Client: What is the target, and where does the binder sit?

Consultant: It is the endoribonuclease YbeY from Bacteriovoracales. The site spans several strands, a helical edge and neighboring loops, mixing hydrophobic patches with acidic residues.

Client: The target sequence is: MEISGKYLNISVSDNSKSPWESKSVLKMLKDSLEVIEKFIYSSKTTLNKKSHPQILLDLHFCGDTRMRAINKAHRGKDKTTDVLSFPGFESLRADGVSDVYDGMIHLGDIIISRQVAQKQAREFKITVADEVIHLFVHGLLHVLGYDHEISEEEEIIMTDLENKILKDISKSRKK

The starting minibinder, 76 residues long, is: METRREELVERFLALFEGYVEPIREAARERSSRAVRRAIQALIEAMPEEVENADDFLFFIEFKRVIYELFLPRAYQ

Backbone model:
């Protein structure tokens, strides 16, 4: 399944065997695309509309069993988590080394656990769609080359960007 | 682990060779949608062992290689 905006195309895969909040989640992503596209091109990355007019991103929803196995295989941690990101480039930030090609760019993969997202939505008293968009934005920042674990300064930068994007998404929904 | 990865690579390459011309034709037409559909058809033809974590991680890596070869830089 694909969710497409003017510039960003998200390929969505979902291995769920049972119904879940997928319809509201996908609607939230589609309704947020314009804000997300605007952020991507206004971020401190090498991406721009002239050189990169088409941007691809893969989003995967899975259960805790698969997420735990992926987290163990990838990070050596035998436990589930909410989101994992697999950037397609080492760094897309303008202040880093980037091997970005002109034309269509596949940014990478974001993997979200349905069950952790549902649990966290309950804990935060928000909808599952609200939690998933939060996790998606977090994963997207990692795909773009932000990493809150390398310093306190980077944590502040990433947190500020997350908050700004989520605020803009919330504003766009109230229209 | 190394032997499993080598086997998975050979399987992907053998399967990919059967899909090369459809992907190349889509790239000549400069249709990102057509290229993605052709790549997705290849991926859907992969064996069920793409279902475990190690195979999924290799799938991500090889999908990126396919994208690098045939998305935007495949234009002639």
């Amino acid at each position: 399944m694909e969710i497409s905006g003017k510039y960003l195309n998200i390929s969505v895969s979902d291995n769920s065997k049972s119904p879940w909040e997928s319809k509201s989640v996908l609607k939230m992503l589609k309704d947020s695309l314009e804000v997300i596209e605007k952020f991507i091109y206004s971020s401190k990355t090498t991406l721009n509309k002239k050189s990169h007019p088409q941007i691809l991103l893969d989003l995967h929803f899975c259960g805790d069993t698969r997420m735990r196995a992926i987290n163990k295989a990838h990070r050596g941690k035998d436990k589930t988590t909410d989101v994992l990101s697999f950037p397609g480039f080492e760094s897309l930030r303008a202040d880093g080394v980037s091997d970005v090609y002109d034309g269509m760019i596949h940014l990478g993969d974001i993997i979200i656990s349905r069950q952790v997202a549902q649990k966290q939505a309950r804990e935060f008293k928000i909808t599952v769609a609200d939690e998933v968009i939060h996790l998606f934005v977090h994963g997207l920042l990692h795909v773009l080359g932000y990493d809150h674990e390398i310093s306190e300064e980077e944590e502040i930068i990433m947190t500020d960007l997350e908050n700004k994007i989520l605020k803009d998404i919330s504003k766009s929904r109230k229209k | 682990m190394e032997t499993r990865r080598e086997e998975l690579v050979e399987r992907f390459l053998a399967l990919f060779e059967g899909y090369v011309e459809p992907i190349r034709e889509a790239a000549r037409e400069r249709s990102s949608r057509a290229v993605r559909r052709a790549i997705q058809a290849l991926i859907e033809a992969m064996p069920e062992e793409v279902e475990n974590a190690d195979d999924f991680l290799f799938f991500i890596e090889f999908k990126r290689v396919i994208y690098e070869l045939f998305l935007p830089r495949a234009y002639q």

How are replacements judged?

Consultant: Each round is compared with the parent sequence, the best binder so far. All structures and effects come from comparing predicted interfaces, not from measurement.

Client: What happens with binder Leu57 to His and Leu71 to Ala?

Consultant: A predicted loss. Leu57, in helix 3, rests against target Ala73, His74 and Phe86, while loop residue Leu71 covers target Met104. The variant has no reliable placement, but both replacements plausibly sacrifice hydrophobic contact.

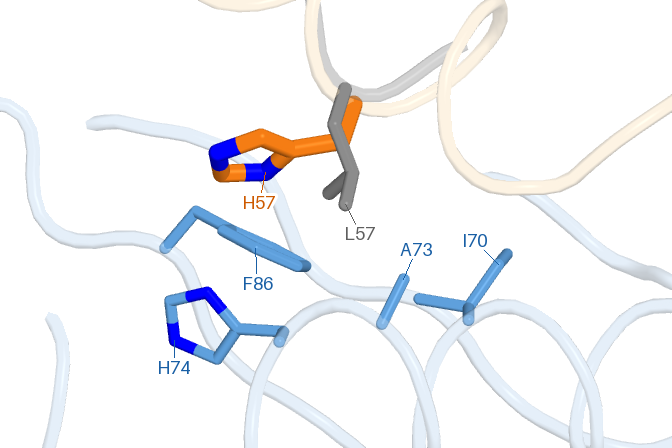
Binder Leu57 to His, with the old side chain gray, the new one orange, and target Ile70, Ala73, His74 and Phe86 blue. In every panel, a dashed line is a polar contact in that particular model; the text goes by what most predictions agree on, which may be fewer bonds.

Client: And Glu51 to Trp, Asn52 to His and Ala53 to Leu?

Consultant: The calculation disfavors them. In the parent sequence, the Glu51 backbone hydrogen-bonds to target Arg66, which Asn52 grazes, and Ala53 fits against target Ala69 and Ile70. Larger residues may crowd this helical edge, though their positions are uncertain.

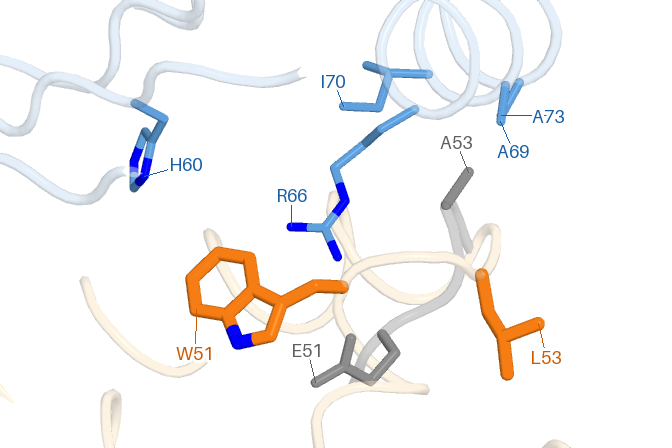
Ala53 to Leu and Glu51 to Trp, near target Arg66, Ala69 and Ile70.

Client: What about Ala53 to Tyr, Phe56 to Leu and Tyr67 to Ser, all in helix 3?

Consultant: The modelled interaction gets weaker. Phe56 lies against target His60, Ile70 and Ile111, and Tyr67 against target His106. No dependable arrangement emerges; losing those rings or enlarging Ala53 could each be responsible.

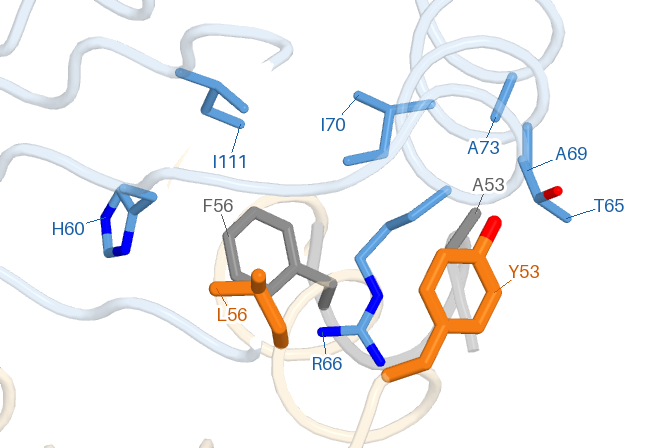
Phe56 to Leu and Ala53 to Tyr, near target His60, Ala69, Ile70 and Ile111.

Client: How do Phe56 to Tyr and Arg64 to Glu fare?

Consultant: They bring a predicted loss. Arg64, in helix 3, forms a salt bridge with target Asp109 and hydrogen-bonds to the target backbone at Phe86 and Pro87. The new contacts are unresolved, but glutamate could repel Asp109, and tyrosine brings a hydroxyl toward a largely hydrophobic patch.

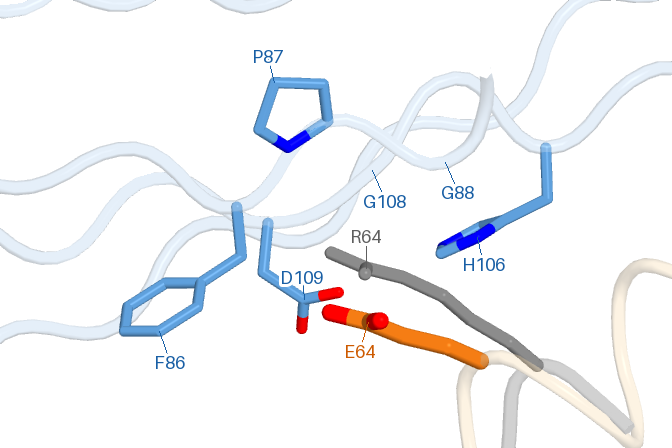
Arg64 to Glu, overlaid on the parent pose near target Phe86, Pro87 and Asp109.

Client: And Arg36 to Lys, Arg64 to Phe and Tyr67 to Phe?

Consultant: This round is disfavored by the calculation. Arg36, in helix 2, hydrogen-bonds to target Asn9 and touches target Leu56. Each replacement reduces hydrogen-bonding capacity, and Phe64 cannot form a salt bridge, but without a trustworthy structure these remain possible causes.

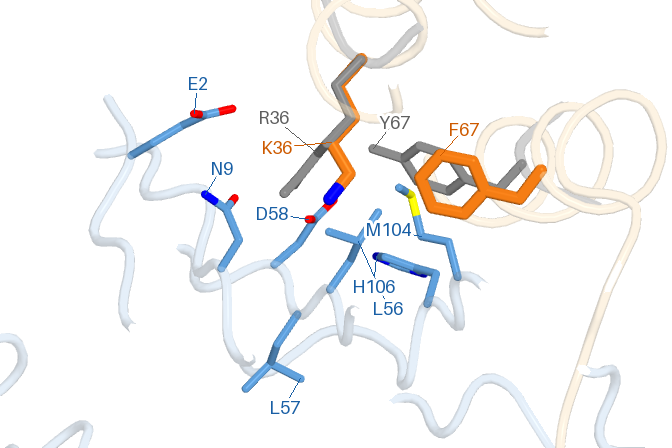
Arg36 to Lys and Tyr67 to Phe, overlaid on the parent pose near target Asn9, Leu56 and His106.

Client: What of Leu57 to Ile, Arg64 to Gln and Ala74 to Gln?

Consultant: A predicted gain, and this becomes the parent sequence. Ile57 keeps leucine's contacts and also reaches target Ile70, perhaps through its different branching. Gln64 gives up the salt bridge but hydrogen-bonds to target Asp109 and the Phe86 backbone, so charge seems dispensable here. Loop residue Gln74 just brushes target Asp102 and Gly103. No replacement can be credited alone.

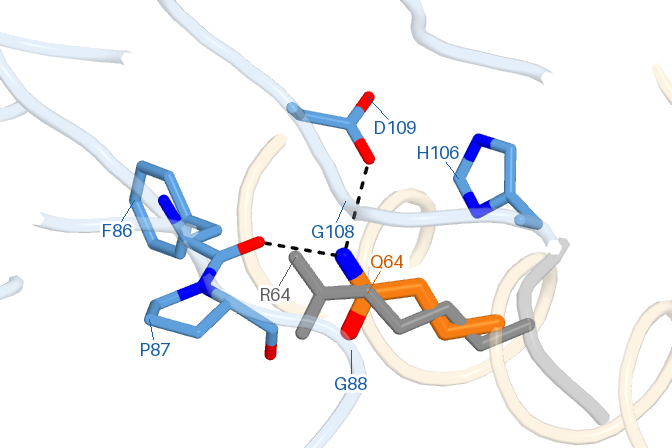
Arg64 to Gln, near target Phe86 and Asp109.

Client: How about Ala53 to Trp, Ile60 to Trp and Gln64 to Val?

Consultant: The modelled interaction gets much weaker. Ile60, in helix 3, sits against target Phe86 and Asp109. The variant cannot be placed reliably; the tryptophans may be too bulky, and valine cannot make glutamine's side-chain hydrogen bonds.

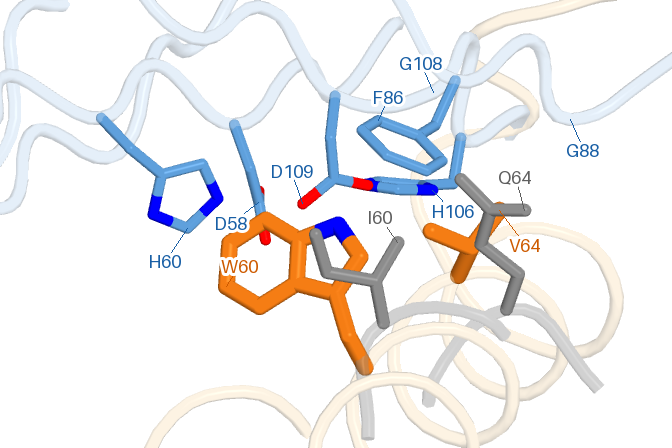
Ile60 to Trp and Gln64 to Val, overlaid on the parent pose near target Phe86 and Asp109.

Client: And Asp54 to Phe, Phe56 to Leu and Tyr75 to Glu?

Consultant: A large predicted loss. Asp54 only skims target Ala73, whereas Tyr75, in the tail, contacts target Pro53 and hydrogen-bonds to target Gln54. The new geometry is uncertain, but removing the rings at 56 and 75 may cost packing.

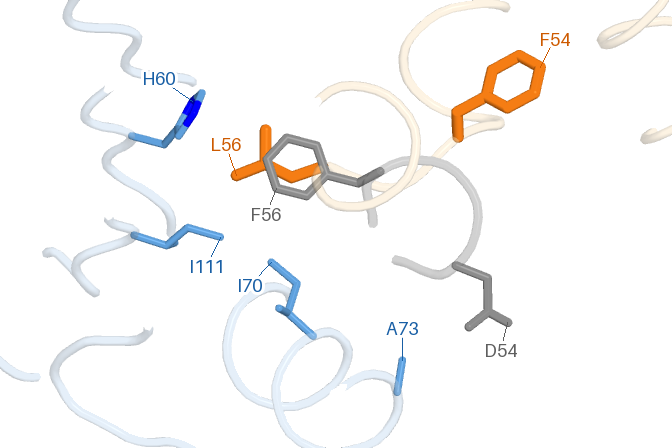
Phe56 to Leu and Asp54 to Phe, near target His60, Ile70, Ala73 and Ile111.

Client: What if Phe56 to Leu comes with Lys63 to Asn?

Consultant: The calculation strongly disfavors the pair. Lys63, in helix 3, forms salt bridges with target Asp58 and Asp109, which neutral asparagine cannot replace. Leucine may also underfill the space Phe56 occupies, though no clear pose confirms this.

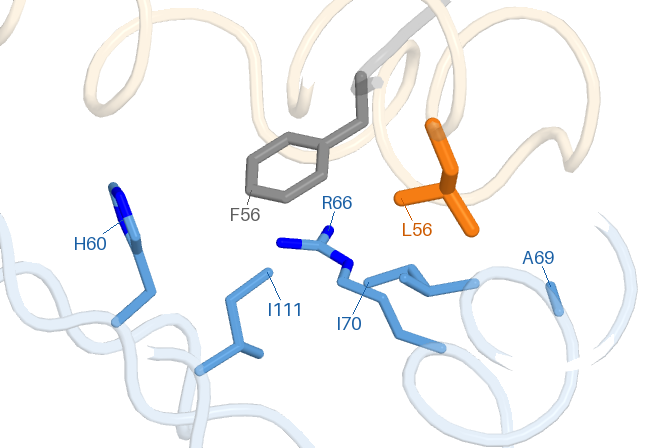
Phe56 to Leu, near target His60, Ile70 and Ile111.

Client: And Lys63 to Ile, Arg73 to His and Tyr75 to Ser?

Consultant: The modelled interaction weakens. Tail residue Arg73 leans on target Tyr101 and shares a backbone hydrogen bond with target Gly103. With the new contacts unknown, either reduced tail packing or the missing Lys63 charge could explain it.

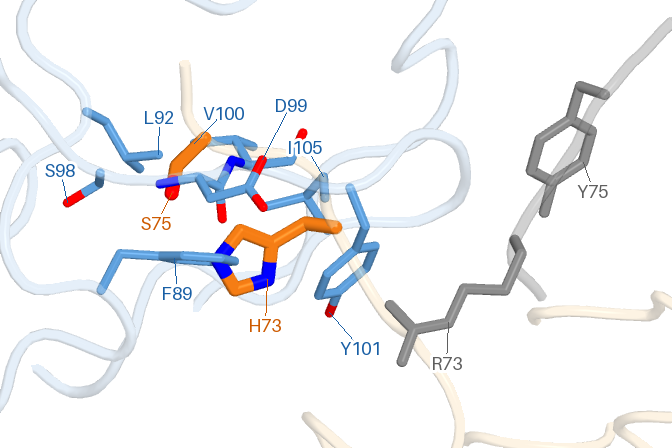
Arg73 to His and Tyr75 to Ser, overlaid on the parent pose near target Phe89, Asp99 and Tyr101.

Client: What do Glu68 to Met, Arg73 to Glu and Tyr75 to Phe give?

Consultant: A predicted loss. Glu68, in helix 3, hardly reaches target Tyr101. The variant's placement is unsettled, but Glu73 would bring negative charge toward an acidic target loop, and Phe75 lacks tyrosine's hydroxyl.

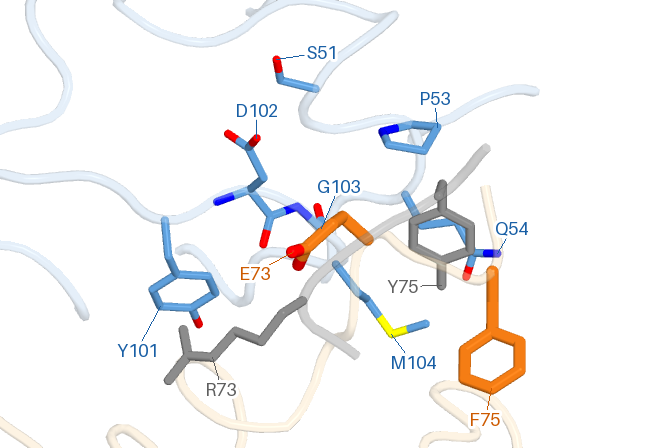
Tyr75 to Phe and Arg73 to Glu, overlaid on the parent pose near target Gln54, Tyr101 and Asp102.

Client: And Arg33 to Tyr, Phe56 to Tyr and Arg73 to Ala?

Consultant: They are heavily disfavored by the calculation. Arg33, in helix 2, has no lasting target contact. The added hydroxyl at 56 and the shortened side chain facing target Tyr101 are likelier causes, though no firm structure shows it.

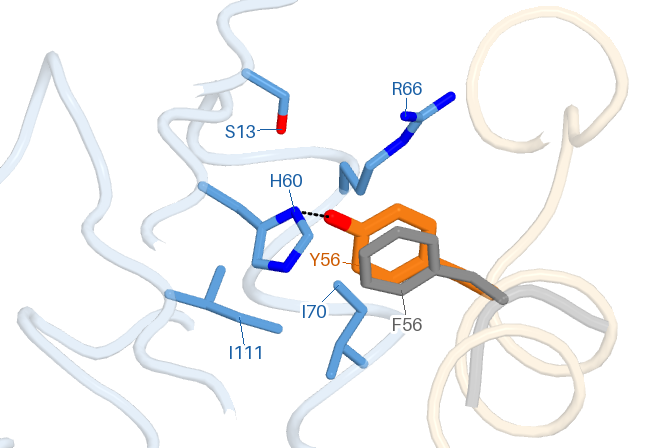
Phe56 to Tyr, near target His60, Ile70 and Ile111.

Client: How about Ser32 to Ala and Glu68 to Arg?

Consultant: The modelled interaction gets much stronger, and both enter the parent sequence. In helix 2, Ser32 touches target Met104, whereas Ala32 meets target Asn9. Arg68 replaces a marginal contact with packing against target Phe89 and a hydrogen bond to the target's Gly88 backbone; its long, positive side chain plausibly suits this region. Elsewhere, binder Arg30 gains a backbone hydrogen bond to target Gln54, while binder Arg36 loses a salt bridge with target Glu2. The replacements' contributions cannot be separated.

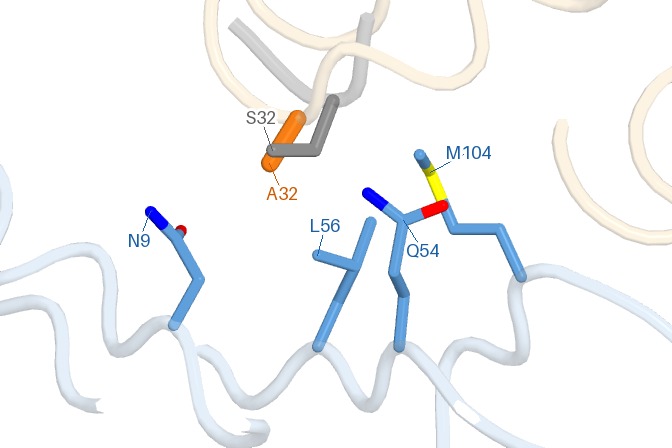
Ser32 to Ala, near target Asn9, Gln54, Leu56 and Met104.

Client: And Arg30 to Lys, Ile57 to Asn and Tyr67 to Leu?

Consultant: The predicted loss is large. Loop residue Arg30 bonds through its backbone, as lysine also could. Although the new pose is doubtful, polar Asn57 probably suits target Ile70 and Phe86 poorly, and leucine may not match Tyr67's coverage of target Leu56 and His106.

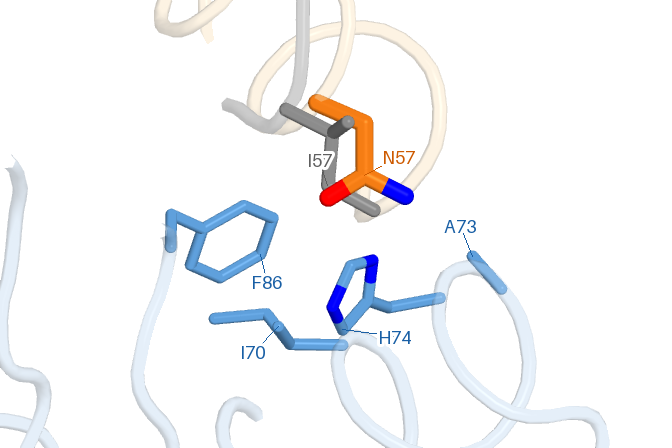
Ile57 to Asn, near target Ile70, Ala73, His74 and Phe86.

Client: What about Val50 to Pro, Asn52 to Asp and Tyr75 to Ala, all in loops?

Consultant: The calculation favors them, and all join the parent sequence. Where Val50 merely grazes target Arg66, Pro50 makes a backbone hydrogen bond to it, perhaps by stiffening the loop. Asp52 brings a complementary charge into light contact with that arginine. Position 75 now has no stable contact as either residue. Binder Leu71 and Pro72 also shift away from target Tyr101, toward target His106 and Met104 respectively, so the cause may be distributed.

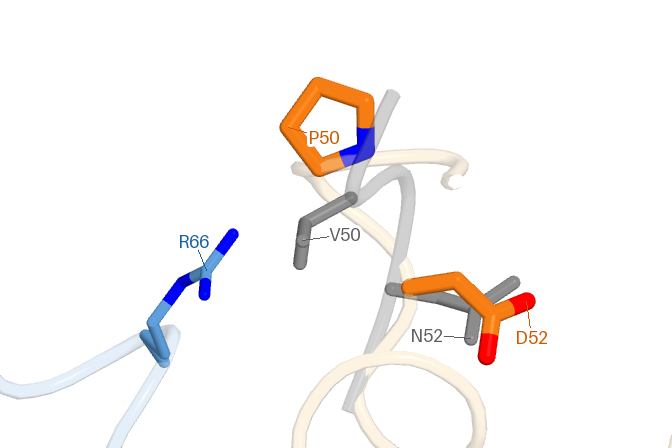
Val50 to Pro and Asn52 to Asp, near target Arg66.

Client: And Met46 to Leu, Pro47 to Glu and Phe56 to His?

Consultant: The modelled interaction becomes far weaker. Loop positions 46 and 47 make no consistent target contact before or after. His56 keeps target Ile70 but loses His60 and Ile111, suggesting that a smaller, polar ring fits poorly, although the loop replacements could act indirectly.

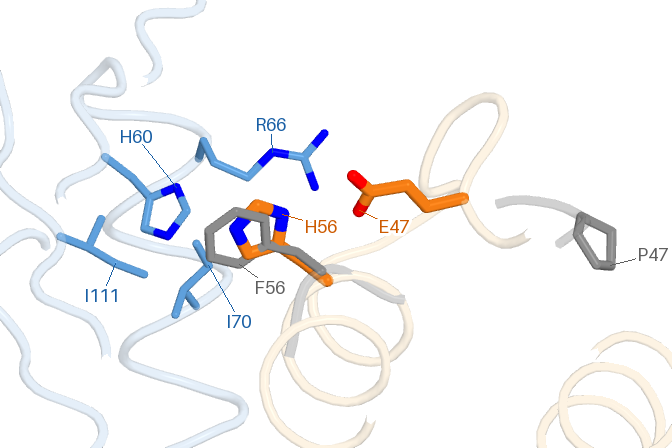
Phe56 to His and Pro47 to Glu, with target His60, Arg66, Ile70 and Ile111.

Client: Which design comes out best?

Consultant: The one carrying Ser32 to Ala, Val50 to Pro, Asn52 to Asp, Leu57 to Ile, Arg64 to Gln, Glu68 to Arg, Ala74 to Gln and Tyr75 to Ala. It shows a large predicted gain over the start, with a confidently modelled interface.

Its sequence is: METRREELVERFLALFEGYVEPIREAARERSARAVRRAIQALIEAMPEEPEDADDFIFFIEFKQVIYRLFLPRQAQ

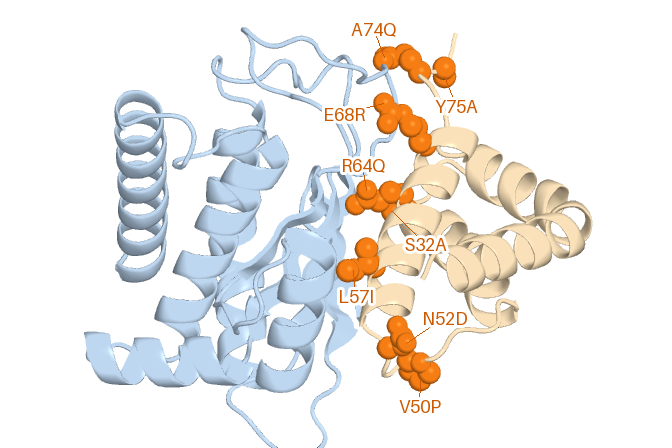
The final complex, with the target pale blue, the binder pale orange and side chains that differ from the start as orange spheres.

Client: So what does this target want from a binder?

Consultant: The predictions favor a hydrophobic face on helix 3: small Ala53, Phe56, Ile57 and Ile60, covering the patch around target Ile70 and Phe86. Beside it they favor polar partners for the target's aspartates, with Lys63 meeting Asp58, Gln64 meeting Asp109 and Arg68 meeting Asp99. Binder Tyr67 and Leu71 cover target Leu56 and His106, binder Arg36 reaches target Asn9 and Asp58, and the Pro50 backbone engages target Arg66.

They disfavor designs with Leu, Tyr or His at binder position 56, bulk at 53 or 60, polar residues at 57, no positive charge at 63, or acidic or hydrophobic residues at 64. Because every round combines replacements, each of these preferences is an inference.